Substitutions in a minibinder against a halobacterial translational repressor

The binder covers a patch of loops and helix where a tryptophan sits between arginines, followed by an acidic stretch and a proline. This surface belongs to the cytotoxic translational repressor of a toxin-antitoxin stability system from Halobacteria.

Target sequence, possibly a single domain: MSEEWTWQLRAPAKRTYDDLDEHARSRITDKLDDIVTDRWRDPDDYLEPLTGAPHSKLRIGQFRLGAECDHDDQVLDIYTIERRGGAYKPGDD

Starting binder: SKYAAFTKEVAAFIYSQGPKWKEYGDKLLENFAAFEKKMKSMGKPITNETFKAFMLKKLAIFVKNGKEDGPPGYLEIAARIKKMLMDFLAQ

The predicted pose of the binder on its target:
Amino acid sequence: MSEEWTWQLRAPAKRTYDDLDEHARSRITDKLDDIVTDRWRDPDDYLEPLTGAPHSKLRIGQFRLGAECDHDDQVLDIYTIERRGGAYKPGDD
Amino acid sequence: SKYAAFTKEVAAFIYSQGPKWKEYGDKLLENFAAFEKKMKSMGKPITNETFKAFMLKKLAIFVKNGKEDGPPGYLEIAARIKKMLMDFLAQ
């Protein structure tokens, strides 16, 4: 077996994740599992850097996740989970 | 774009190595399309510098996957692709 990536939810993301319904939770975990098992792309290929933000963006369906790769431990860290179309979106264009 | 055309040329070379290489060529094309989409969404052009970084990362993955369970000859194929890349970038 070669090196494998894993993912984990940090405390803020875990709290949001626990409040989601089962279908939303499954959609997020299924995609994260797909990302960390993709032997043709590493996880940072899925991340978009954001100017002025501490974390890169990872889109999963209707959700936007704040994420970073730890290449030393090969962990995709998820720091935030936000639903698209949240209350603070007036200048999204 | 010249980067898309070159990537197709590399995929064609990979396919020519035999049917066991089909997934490797398919994944290169798929990953380039994703790279194009990502760069467009960020409002950034693909340049020689970003394309070189993309291709060298894909070559590293090619070698890693070849070592793990790929067909024989993956090192020679990777070396040939790297030469094609350097020649392309020197134009």
């Amino acid at each position: 077996m070669s090196e494998e990536w894993t993912w984990q939810l940090r405390a803020p993301a875990k709290r949001t994740y626990d409040d989601l319904d089962e279908h939303a939770r499954s959609r997020i975990t299924d995609k994260l599992d797909d990302i960390v098992t993709d032997r043709w792309r590493d996880p940072d290929d899925y991340l978009e850097p954001l100017t002025g933000a501490p974390h890169s963006k990872l889109r999963i369906g209707q959700f936007r996740l704040g994420a970073e790769c730890d290449h030393d431990d090969q962990v995709l860290d998820i720091y935030t989970i936000e639903r698209r179309g949240g209350a603070y979106k007036p200048g999204d264009d | 774009s010249k980067y898309a055309a070159f990537t197709k040329e590399v995929a064609a070379f990979i396919y020519s190595q035999g049917p066991k290489w089909k997934e490797y060529g398919d994944k290169l094309l798929e990953n380039f399309a994703a790279f194009e989409k990502k760069m467009k969404s960020m409002g950034k052009p693909i340049t020689n510098e970003t394309f070189k970084a993309f291709m060298l990362k894909k070559l590293a993955i090619f070698v890693k996957n070849g070592k793990e369970d790929g067909p024989p000859g993956y090192l020679e194929i990777a070396a040939r692709i790297k030469k094609m890349l350097m020649d392309f970038l020197a134009q």

All structures and binding changes here come from computer prediction, not measurement.

The binder's second and third helices surround target W40, with acidic side chains facing target R39 and lysines facing the acidic stretch. Every substitution is in the binder, and each mutant is compared with the baseline, the best design so far.

What does E23M+K38W+D69E do? It ranks far worse, with no reliable placement on the target. In helix 2, binder K38 had hydrogen-bonded to the backbone of target D44 and L47. Tryptophan may suit that polar site poorly, though the other substitutions could share the blame.

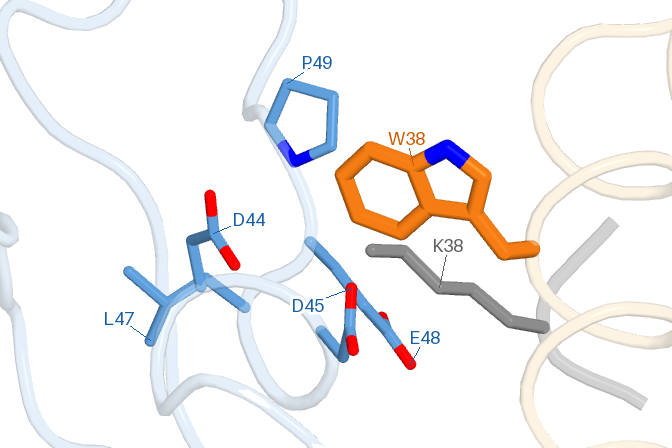
K38W near target D44, D45 and L47, with the old side chain gray, the new one orange and target residues blue. These views use one predicted model apiece and draw its polar contacts as dashes; a bond that most other predictions lack is treated as absent in the text.

How does Y15F+K40E+P71L fare? It is predicted to bind more tightly and becomes the baseline. These positions, in helix 1, helix 2 and a loop respectively, make no lasting target contact before or after, so contacts do not explain the gain.

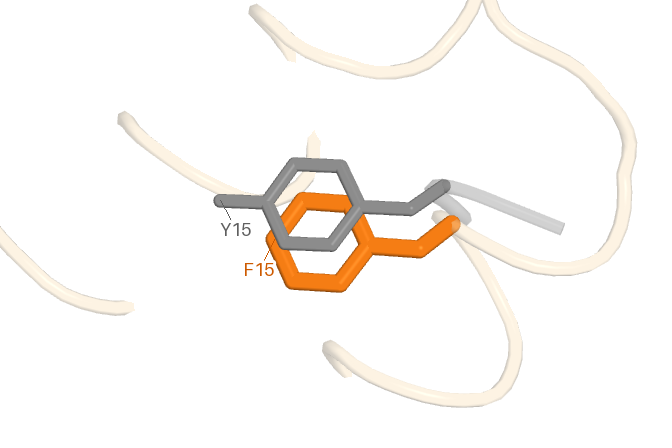
Y15F, with no target residue near enough to draw.

What follows from M42K+K58H+E68Y? The modelled interface deteriorates sharply. Binder position 42 leaves target E48 and P49. In helix 3, binder H58 and Y68 lack their predecessors' salt bridges to target D45 and R39, suggesting that complementary charge matters.

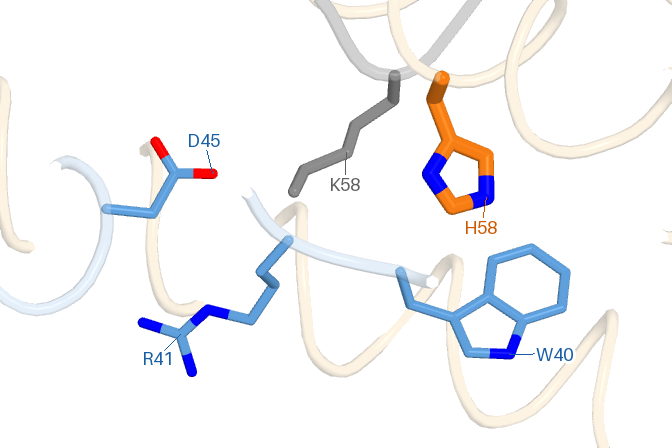
K58H beside target W40, R41 and D45.

How does E23M+S41N+E68H+D69Y rank? Far worse, and its position on the target is uncertain. Binder E68 and D69, in helix 3, had paired with target R39, and binder S41 had hydrogen-bonded to target E48. Removing the acids plausibly leaves the arginine's charge unmatched.

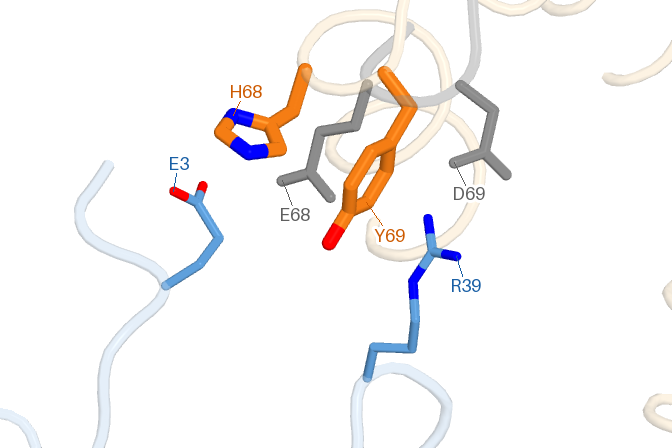
D69Y and E68H, overlaid on the earlier pose, near target E3 and R39.

What happens with K27R+M42Y+K64E? Predicted binding weakens. Binder R27 still lies against target W40, and binder Y42 against target E48 and P49. However, binder position 64, previously without a stable contact, now puts an acid beside target E3, which may cause repulsion.

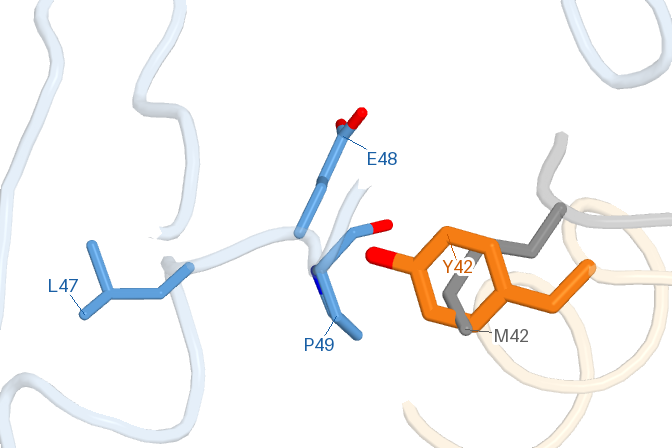
M42Y beside target L47, E48 and P49.

What about E23Q+Y24W+K38L+K57P? It ranks far worse and yields no dependable complex. Leucine's side chain cannot reproduce the hydrogen bonds of binder K38. Proline removes the charge that paired binder K57 with target D42 and D45, and may also distort helix 3.

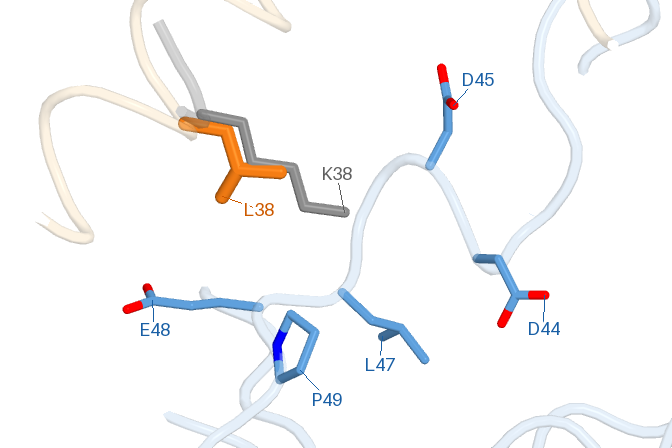
K38L with target D44, D45 and L47.

How does E30R+K38V+N65Q+D69N compare? It is predicted to bind far more weakly, with no clear docking position. Besides losing K38 and the charge of D69, the binder loses N65 in helix 3, which had hydrogen-bonded to the backbone and side chain of target R39. Glutamine keeps the amide but may be too long.

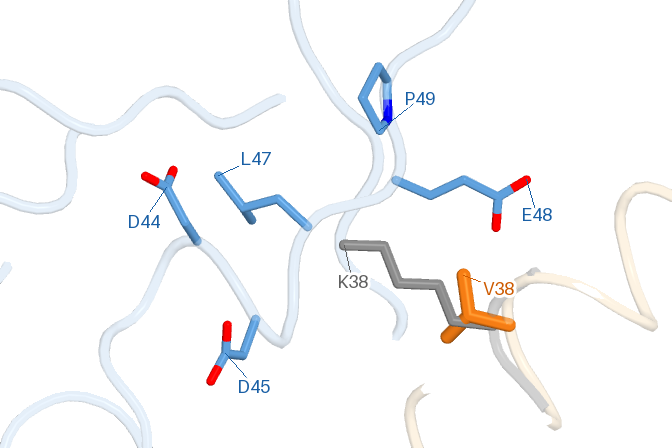
K38V, overlaid on the earlier pose, near target D44, D45 and L47.

What does K27S+M42Q+N65S bring? The modelled interface deteriorates greatly, leaving the binder's placement in doubt. Short serines may cover target W40 less well than binder K27 and N65 did, while glutamine is a more polar neighbour than methionine for target P49.

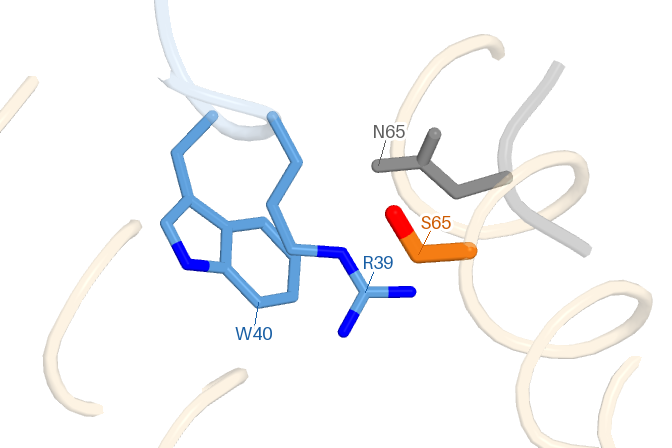
N65S with target R39 and W40.

Where does Y24M+N31Y+S41N+N65Q stand? It ranks far worse, and no trustworthy arrangement emerges. Binder Y24 had rested on target W40, and binder N31 had hydrogen-bonded to that residue's backbone. Enlarging the binder's small polar residues at 31, 41 and 65 may spoil their bonding geometry.

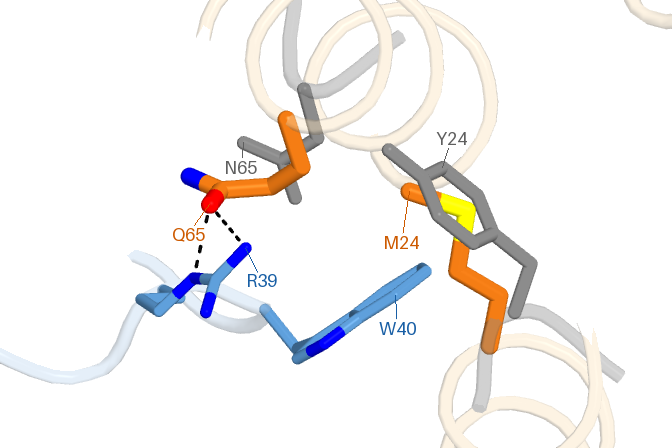
N65Q and Y24M with target R39 and W40.

What is the effect of S41K+M42K+I61D? Predicted binding is much weaker. Binder K41 forms a salt bridge with target E48, but binder K42 only grazes target P49. In helix 3, binder D61 largely loses isoleucine's contact with target W40. New charge pairs apparently cannot offset the lost packing and polar bonds elsewhere.

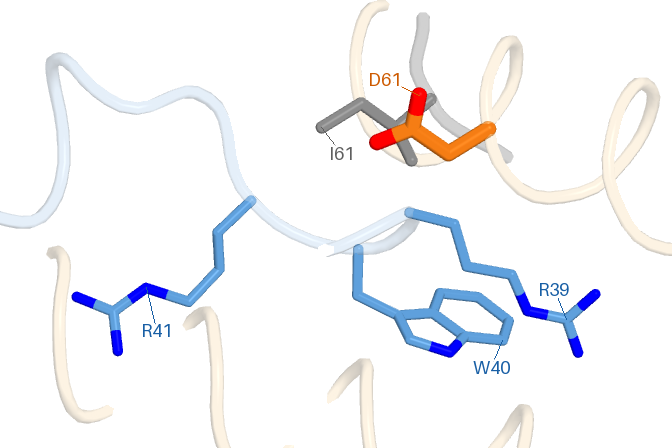
I61D beside target R39, W40 and R41.

How does K27R+K64I+N65E+E68T turn out? It ranks far worse and cannot be placed with confidence. Glutamate at binder position 65 lacks asparagine's hydrogen-bond donor, and threonine at 68 lacks a charge, so both may loosen the hold on target R39.

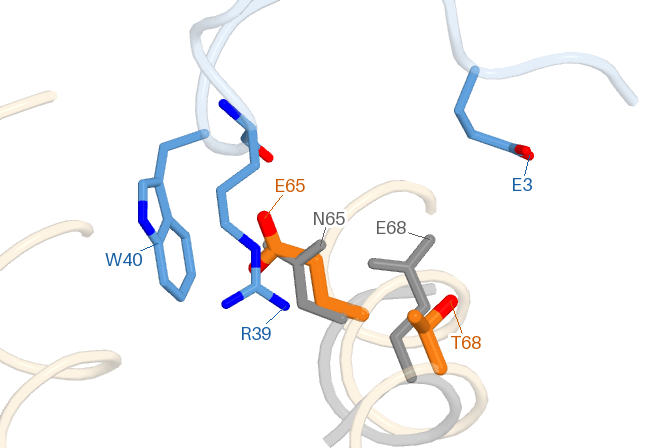
N65E and E68T, overlaid on the earlier pose, near target E3, R39 and W40.

What happens with E40K+T50S+K58R+G70K? The modelled interface improves, and this mutant becomes the baseline. Binder R58 keeps the salt bridge to target D45 but drops the hydrogen bond to target W40's backbone. The other substitutions, including the return to K40, make no persistent contact. Elsewhere, binder I61 now reaches target R41, and binder K64 and E68 reach target S2. Helix 3 may sit better, though no single substitution can be credited.

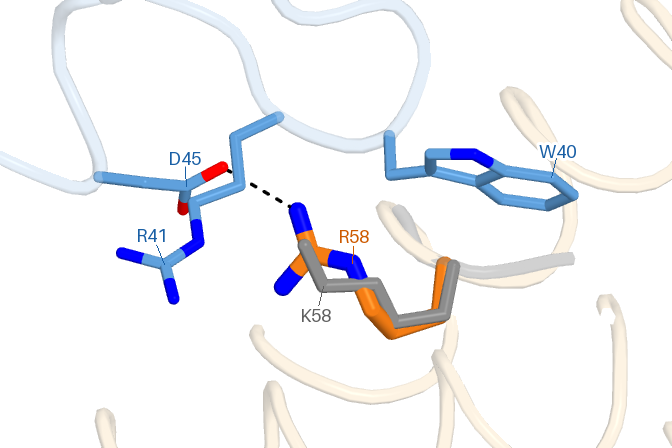
K58R beside target W40, R41 and D45.

How does M42V+R58K+D69M fare? It is predicted to bind far more weakly, without a convincing bound structure. Lysine served at binder position 58 in earlier baselines, so the size of the drop more likely reflects the lost salt bridge to target R39 or the shorter side chain at binder position 42.

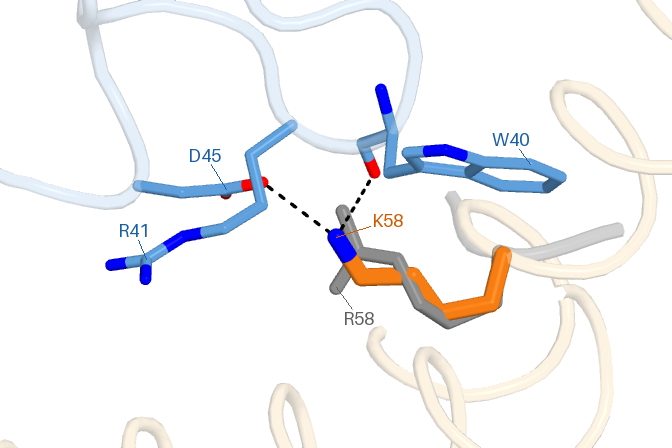
R58K with target W40, R41 and D45.

What does Y24Q+K27M+M42V do? It ranks worse. Binder Q24 and M27 still touch target W40, while binder V42 keeps target P49 but no longer reaches E48. The loss of an aromatic ring and of methionine's reach may thin the packing along helix 2.

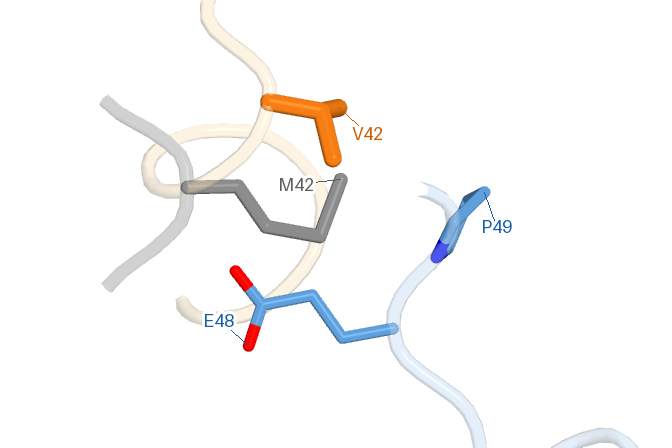
M42V beside target E48 and P49.

What follows from R58F+K64A+E68K? The modelled interface deteriorates. Binder F58 leans on target W40 instead of pairing with target D45, binder A64 leaves target S2, and binder K68 loses target S2 and R39. Added aromatic contact seems insufficient to replace the charge pairs.

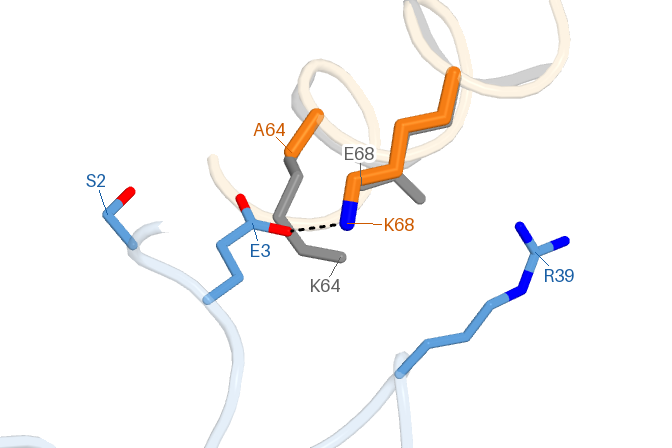
E68K and K64A near target S2, E3 and R39.

How does E23Y+K27Y+N31H+K57R compare? It ranks far worse, with its binding geometry unresolved. The new rings on helix 2 may crowd target W40 and disrupt the hydrogen bonds that binder E23 and N31 made to it. K57R preserves charge, but its own effect is unknown.

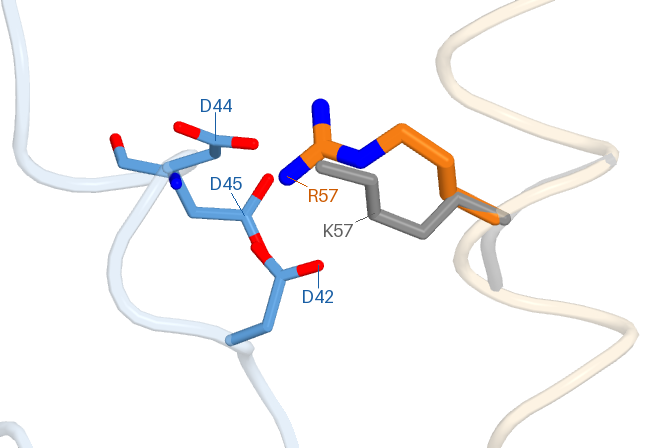
K57R, overlaid on the earlier pose, near target D42, D44 and D45.

What about E23L+Y24W+M42N+N65W? It is expected to bind much more weakly. Binder L23, W24 and W65 all contact target W40, but hydrogen bonds to the side chains of target W40 and R39 disappear. Binder N42 only brushes target E48 and P49. Hydrophobic bulk appears a poor replacement for the original fit.

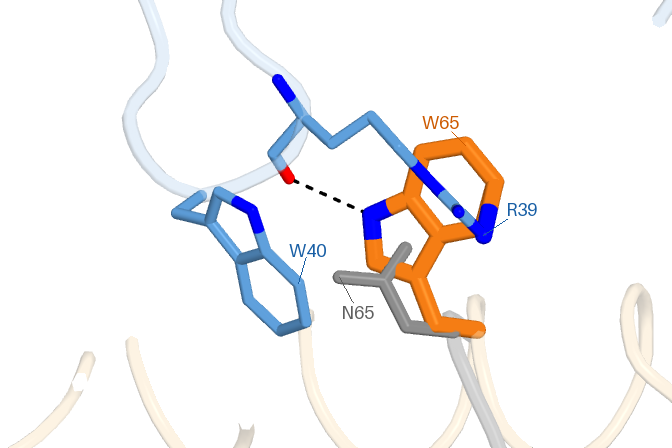
N65W beside target R39 and W40.

The best design overall carries Y15F+T50S+K58R+G70K+P71L. It ranks far better than the start, and its interface is predicted with moderate confidence.

Final sequence: SKYAAFTKEVAAFIFSQGPKWKEYGDKLLENFAAFEKKMKSMGKPITNESFKAFMLKRLAIFVKNGKEDKLPGYLEIAARIKKMLMDFLAQ

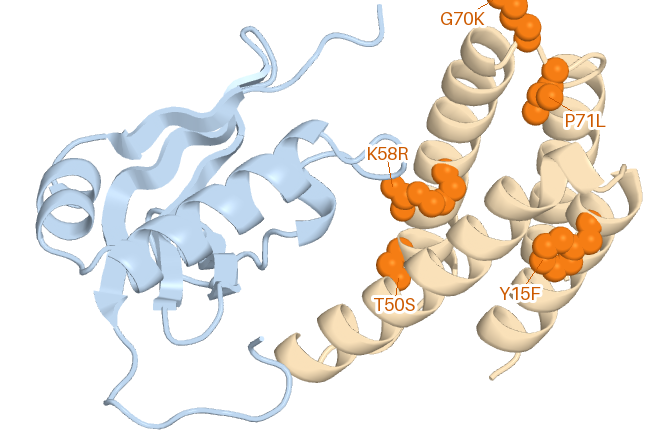
The final complex, with the target pale blue, the binder pale orange and side chains that differ from the start as orange spheres.

Because substitutions always came in groups, preferences at single positions are inferences. The predictions favor enclosing target W40 with binder E23, Y24, K27 and I61, combining aromatic and aliphatic packing with hydrogen bonding. They favor compact amides at binder positions 31 and 65 to bond with the target backbone, and acids at 68 and 69 for target R39. Along the target's acidic stretch, they favor binder K38 for backbone hydrogen bonds, positive K57 and R58 for salt bridges, small polar S41, and long, nonpolar M42 against target E48 and P49. They disfavor removing these charge pairs, enlarging the small polar residues, making binder positions 42 or 61 polar, and placing an acid beside target E3.